The target was a YkgJ family cysteine cluster protein from Enterobacterales.

Target sequence: MSLSDYLVADRQCNECNVCCINLRIENPALTKKADVRCPYLSNQTGCSIYDQRPDVCRTWYCGWRVMPFLRDDMRPDRSKILIKQDETGFVFQPLRSENMNNLTHENVLEAIGSLVSNGIEVKTSIPTRPGYCNAMMNINEHIKVAVDNLDLQAARQVMRNVIFHSRHSQTLPEHD

Starting minibinder sequence: LTLEDLERVFAVLKAMAYEHHRLLKQGTRIYGSDGRPPNPFAREGETDEEFERRMEAQERRFERILERRRRQ

Structure prediction before any mutation:
Amino acid sequence: MSLSDYLVADRQCNECNVCCINLRIENPALTKKADVRCPYLSNQTGCSIYDQRPDVCRTWYCGWRVMPFLRDDMRPDRSKILIKQDETGFVFQPLRSENMNNLTHENVLEAIGSLVSNGIEVKTSIPTRPGYCNAMMNINEHIKVAVDNLDLQAARQVMRNVIFHSRHSQTLPEHD
Amino acid sequence: LTLEDLERVFAVLKAMAYEHHRLLKQGTRIYGSDGRPPNPFAREGETDEEFERRMEAQERRFERILERRRRQ
């Protein structure tokens, strides 16, 4: 089963082009740095080569496209959070440094809580400094008590702490 | 999350892992702003047998989560 078999039927990217800009891709058909507009992205139709997209673009989808229990306002261009999948769980990534505090918004914390309460791994990917990779942190142990107590304010404070410590972490330079 | 939602989540995670393994063997890499693949367990040089053993361990973990929910 390919990931496309799990697309939520009523969800389309429409105006959202977040992954076309945010992701770094290394592929013979497309080499693109992170946070650089894809050269095939047009204002009218989104991807100008949609039916001829490289294999990776046809087989990778953000978490919002494949998880029907997420609210519609979790579309990445609205929440400013890109949700990525890995084999054990999900990564929540603010699009830019000014979006880090969006991780504390109710819609985002609700999504995180739903996953954590069911034992699903959640990580954050937080911007550090220009030219350097985001810091990754598994947050399950940090936020679990707040989630188990259904305590939104405690969860929000845990997330503020996660953001503070992550953004000051040492990370590798952002390059090939 | 309903039980159906959880089953879908695990199916999605499995599908992504298989896709990343396939893409990596073809020389395709996709990274986030953290400099790592969206699946941090995609491993260059991993044989198909090693990958399948790793996926079996993850499936056992997911099945334990699902069984706990079914008892509820």

All structures and binding outcomes described here are computational predictions, with no experimental measurements behind them.

## Round 1: positions 34 and 62

Consider D34I+F62H, which left predicted binding about where it started. In a binder loop, Asp34 had formed a salt bridge with target Lys84 and a hydrogen bond to Ser125. Isoleucine gave up both, but lay against target Ala34 and Asp35 and made a backbone hydrogen bond with Asn134, possibly in compensation. Position 62, in the second helix, contributed little with either residue. The starting design remained the reference.

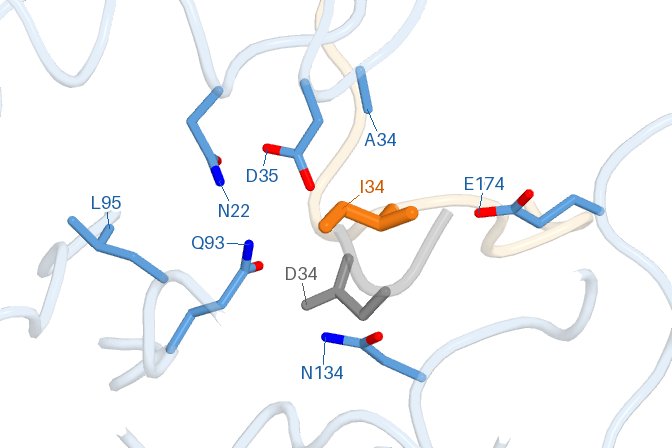
D34I near target Ala34, Asp35 and Asn134, with the old binder overlaid on the new pose (old side chain gray, new orange, target residues blue). Only one of the repeated predictions is pictured each time, with dashes for its possible hydrogen bonds; the text goes by what most predictions agree on, which may be fewer bonds.

## Round 2: positions 39 and 69

Computationally, the binder carrying N39Q+R69E bound comparably to the reference. Loop position 39 had no stable contact before or after. Near the end of the second helix, glutamate lost the hydrogen bond from Arg69 to target Asn118, suggesting that this bond was dispensable. The pair was not retained.

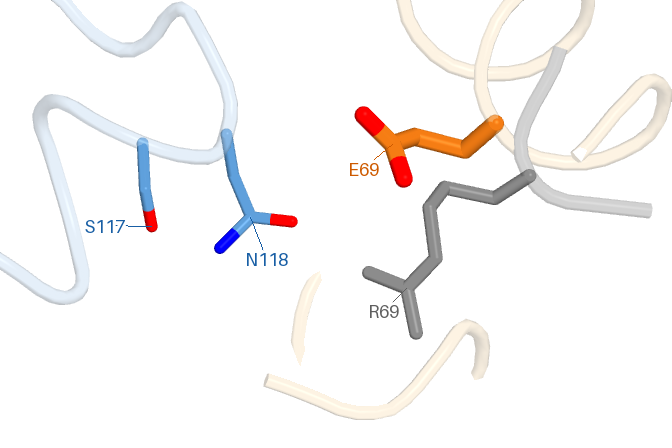
R69E beside target Ser117 and Asn118.

## Round 3: positions 31 and 54

With Y31H+R54K present, the binder's modelled hold on the target stayed much the same. Histidine preserved the backbone hydrogen bond between the binder's short strand and target Arg24, although it lost tyrosine's contact with Glu26. In the second helix, lysine maintained the salt bridge to target Glu87. The main polar interactions thus survived, and the reference stood.

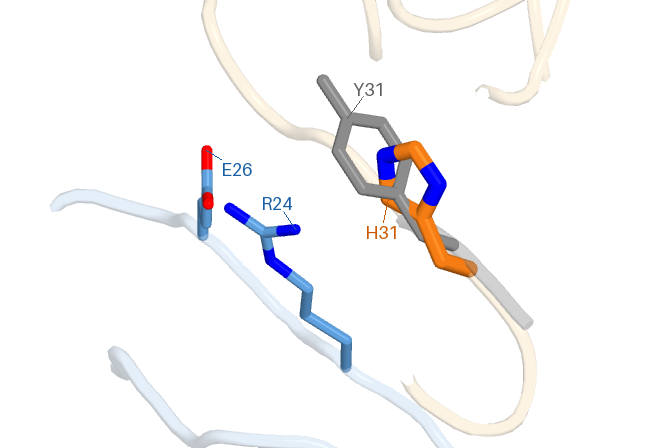
Y31H beside target Arg24 and Glu26.

## Round 4: positions 8 and 11

The pair R8V+A11E, in the first helix, made little difference to predicted binding. Valine could not reproduce the hydrogen bonds from Arg8 to the backbone of target Tyr6 and Val66. Glu11 kept alanine's contact with Tyr6 and added a hydrogen bond, which may have offset the loss. Neither substitution was kept.

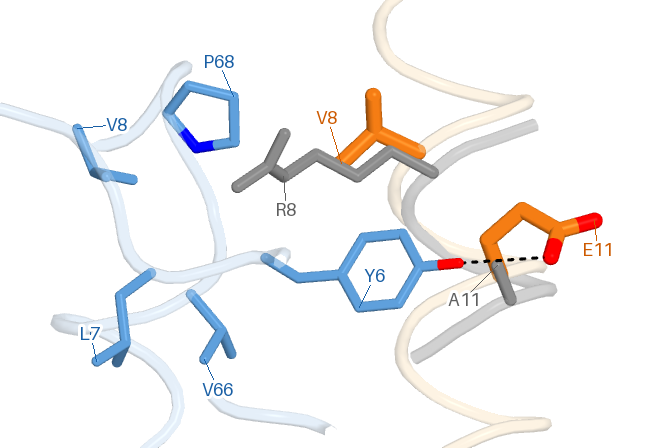
R8V+A11E near target Tyr6, Val66 and Pro68.

## Round 5: positions 26 and 38

In the calculations, the Q26N+P38K binder performed on a par with the reference. Gln26, in the first helix, had only grazed target Asp55, and asparagine made no lasting contact. Neither proline nor lysine at loop position 38 engaged the target. These positions appeared peripheral, and the reference was unchanged.

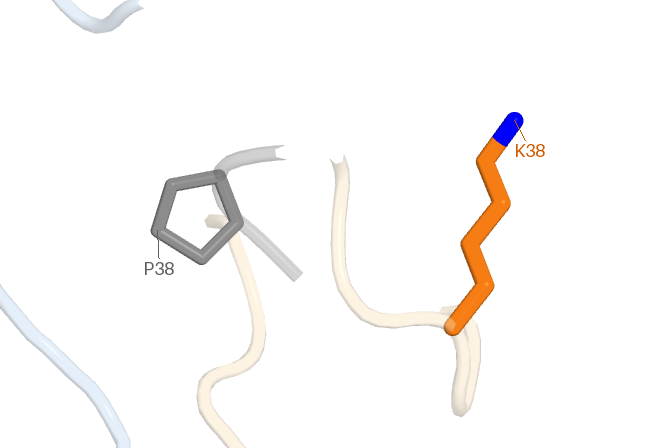
P38K, with the old binder overlaid on the new pose and no target residue close enough to be drawn.

## Round 6: positions 17 and 23

When A17L+L23M was introduced, the predicted grip held steady. Both first-helix substitutions added contact: Leu17 reached target Glu87, and Met23 settled against Val56, which leucine had only brushed. However, binder Asp34 lost its salt bridge to target Lys84, perhaps cancelling these gains. The pair was set aside.

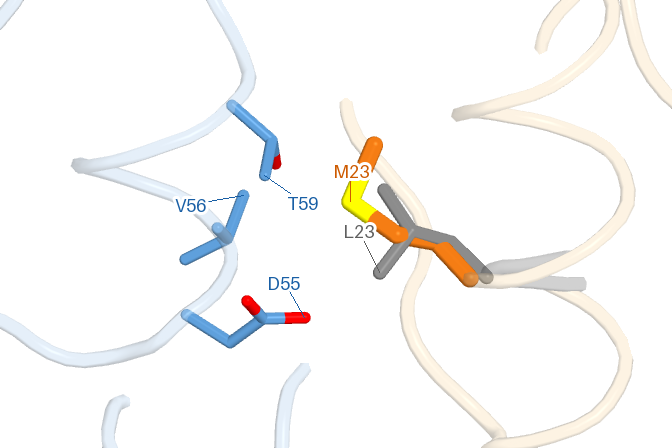
L23M beside target Asp55, Val56 and Thr59.

## Round 7: positions 28 and 40

The loop substitutions T28S+P40G improved predicted binding. Serine retained threonine's hydrogen bond to target Asn27 while losing contact with Val56. Pro40 had rested against target Asp86, whereas glycine formed a backbone hydrogen bond with Glu87. Glycine's flexibility and free amide hydrogen may have let the loop fit more closely, although neither substitution was tested alone. Binder Leu23 also gained contact with target Thr59, and this design became the reference.

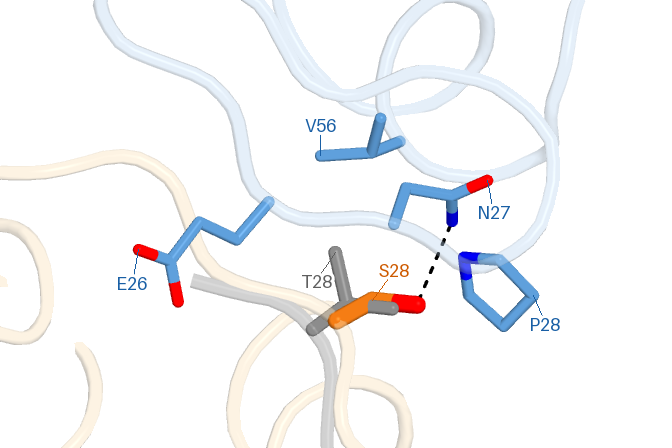
T28S near target Glu26, Asn27, Pro28 and Val56.

## Round 8: positions 33 and 41

Computationally, the binder with the loop substitutions S33R+F41M matched the new reference. Arginine kept the backbone hydrogen bond with target Asn134, lost serine's bond to Ser125, and formed salt bridges with Asp35 and Glu174. Methionine covered target Gln85 and Asp86 as phenylalanine had, but not Glu87. The added charge pairs brought no net benefit, perhaps because exposed charges were already well solvated. Neither change was carried forward.

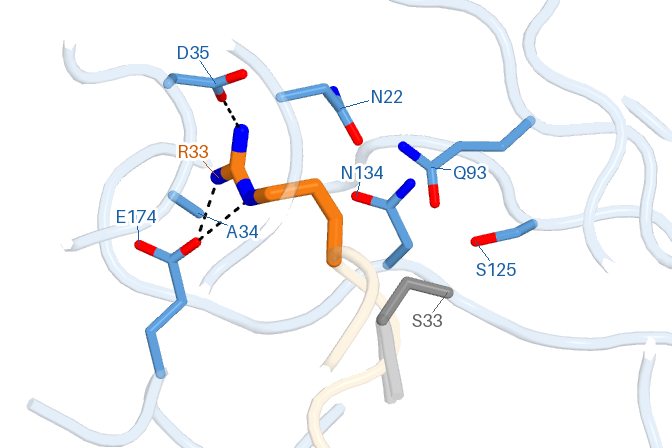
S33R among target Asp35, Gln93, Ser125, Asn134 and Glu174.

## Round 9: positions 8 and 43

With R8Y+R43N in place, the modelled hold on the target loosened. Tyr8 still contacted target Tyr6 and Pro68, with a backbone bond to Val8 replacing that to Val66. In the loop, Asn43 lost arginine's salt bridge to target Glu87, and binder Phe41 also lost touch with that residue. Since position 8 had tolerated valine in round 4, weaker engagement of Glu87 seemed the likelier cause. The reference was retained.

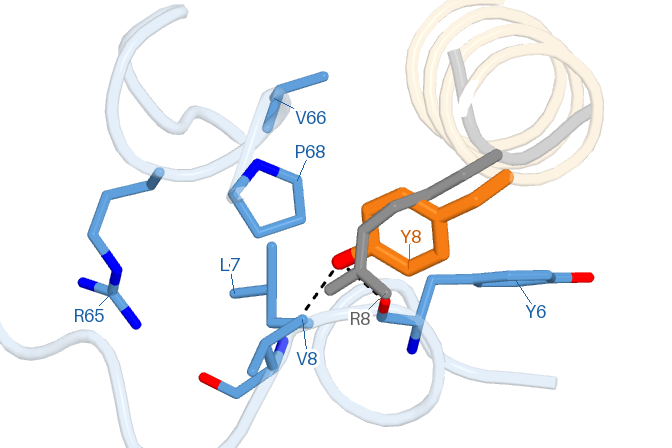
R8Y near target Tyr6, Val8, Val66 and Pro68.

## Round 10: positions 16 and 41

Consider M16F+F41E, which left predicted binding essentially unaltered. From the first helix, Met16 had touched target Leu3, Trp60 and Gln85; phenylalanine contacted Gln85 and Asp86 instead. Glu41 made no stable contact with the acidic target loop that Phe41 had covered. New packing by binder Val9, Val12 and Leu13 may have compensated. The pair was not adopted.

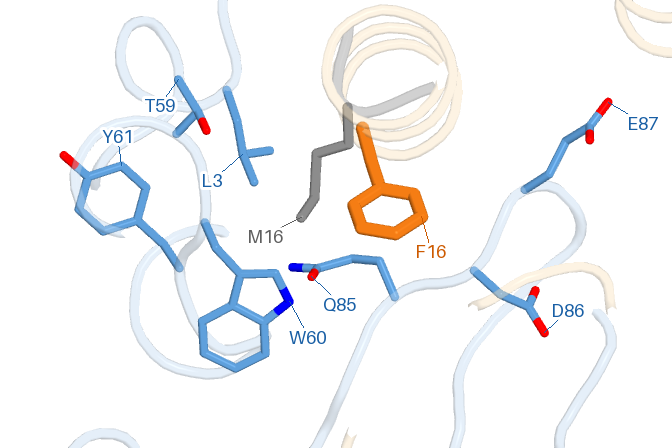
M16F near target Leu3, Trp60, Gln85 and Asp86.

## Round 11: positions 29 and 41

The binder carrying R29I+F41V was computed to bind less well than the reference. Ile29 preserved the strand's backbone hydrogen bond with target Glu26, while Val41 lost most of phenylalanine's contact. Yet Glu41 had lost all of it without penalty, amid similar shifts elsewhere, so the contacts did not explain the decline. Removing a positive charge near Glu26 may have contributed. Both substitutions were discarded.

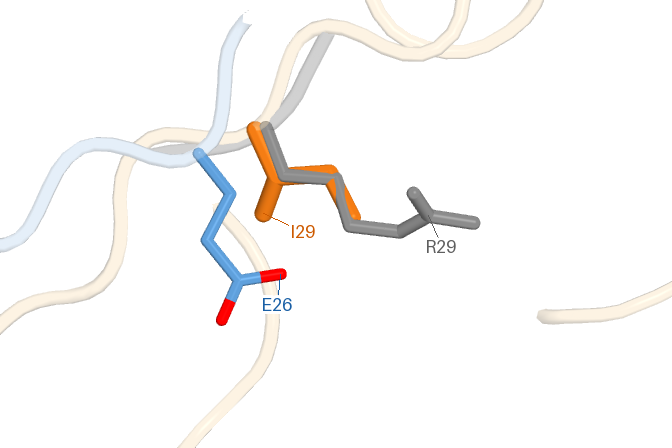
R29I beside target Glu26.

## Round 12: positions 6 and 40

Once L6E+G40R was present, the predicted hold weakened sharply. Glu6, in the first helix, still touched target Asn118 and Ile120, but placed a charge against a hydrophobic side chain. Arg40 exchanged glycine's backbone bond with target Glu87 for a salt bridge to Asp86, and came close to the like-charged Lys123. Binder Ile30 also lost contact with target Val56. Either substitution could have been responsible, and neither was kept.

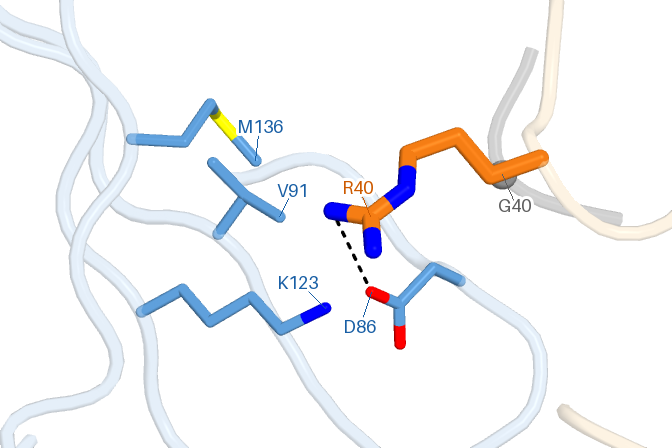
G40R near target Asp86, Val91, Lys123 and Met136.

## Round 13: positions 15 and 34

The combination A15V+D34E strengthened predicted binding. In the first helix, valine reached target Ser2 and Leu3, where alanine had scarcely made contact. Asp34 in the reference touched only target Met136, whereas the longer glutamate also restored the salt bridge to Lys84 and the hydrogen bond to Ser125. Better reach at both sites plausibly helped, though their contributions were not separated. This design became the reference.

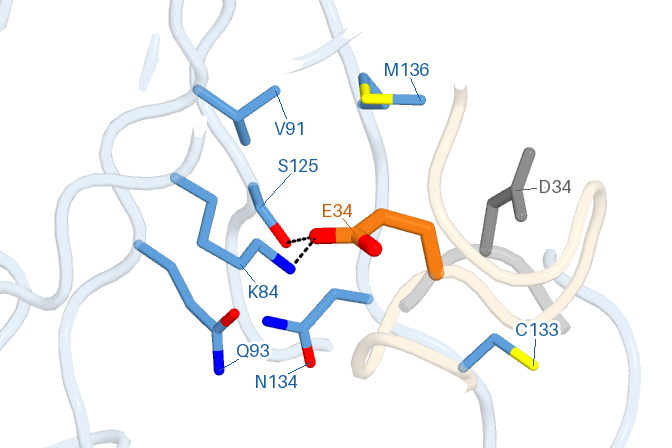
D34E among target Lys84, Ser125 and Met136.

## Round 14: positions 32 and 62

Computationally, the binder carrying G32I+F62W bound far less favorably than the reference. Just after the binder's strand, Ile32 added contacts with target Lys84, Asp86 and Val91, while Trp62 remained as marginal as phenylalanine. In the binder's first helix, some contacts were gained, but those with target Leu115 and Gln85 disappeared. A branched residue may have strained a loop suited to glycine, although an effect of the bulky tryptophan could not be excluded. The reference stood.

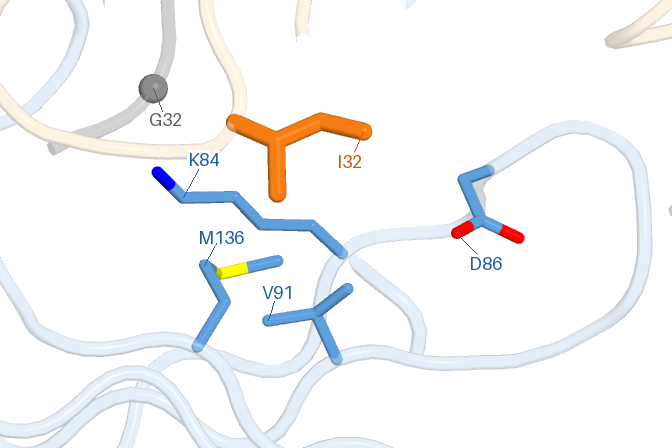
G32I near target Lys84, Asp86, Val91 and Met136.

## Round 15: positions 30 and 31

With I30F+Y31Q in the strand, the modelled grip loosened greatly. Phe30 still touched target Val56 and Trp60, but contacted Ile25 in place of Leu23. Gln31 kept the backbone bond with target Arg24 and lost contact with Glu26. Histidine had shown the same pattern without penalty, pointing to poor fit of the larger Phe30, though glutamine's lack of a ring might also have mattered. The pair was not retained.

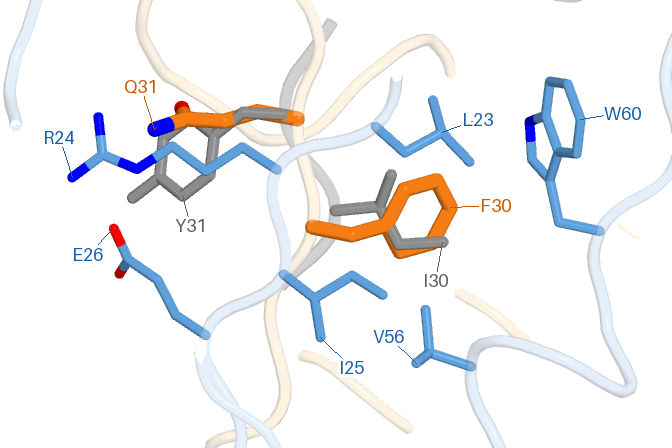
I30F+Y31Q near target Leu23, Arg24, Ile25, Glu26, Val56 and Trp60.

## The resulting design

The best design, from round 13, carried A15V+T28S+D34E+P40G. It was predicted to bind far better than the starting design, with a confidently modelled interface.

Final sequence: LTLEDLERVFAVLKVMAYEHHRLLKQGSRIYGSEGRPPNGFAREGETDEEFERRMEAQERRFERILERRRRQ

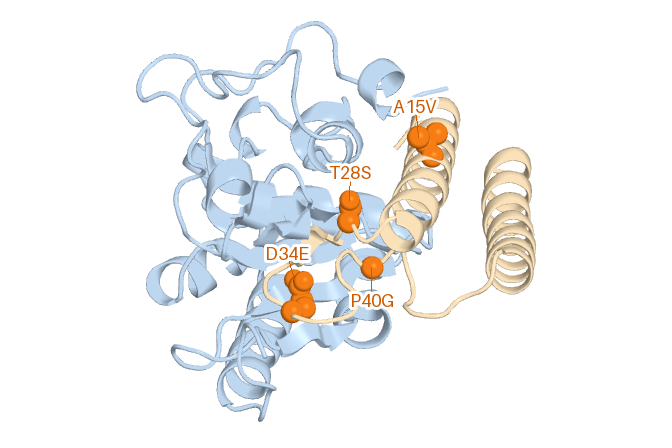
The final complex, with the target pale blue, the binder pale orange and side chains differing from the start shown as orange spheres.

Because substitutions came in pairs, preferences at single positions remained inferences. The predictions favored a nonpolar face on the binder's first helix: Leu1, Leu6, Val9 and Phe10 around target Phe69 and Ile120, and Val15 and Met16 against target Leu3. They also favored a strand paired with target Arg24 and Glu26, bearing arginine at 29, isoleucine at 30 against target Leu23, Val56 and Trp60, and a ring at 31.

In the binder's loops, the preferred residues were serine at 28, glycine at 32 and 40, glutamate at 34 to reach target Lys84 and Ser125, and arginine at 43, joining a positive residue at 54 beside target Glu87. Binder positions 26, 38, 39 and 69 appeared permissive. The changes to avoid, each seen in a pair predicted to bind much worse, were chiefly a charge at 6, an aromatic ring at 30, and bulky replacements for either glycine, even when these added contacts.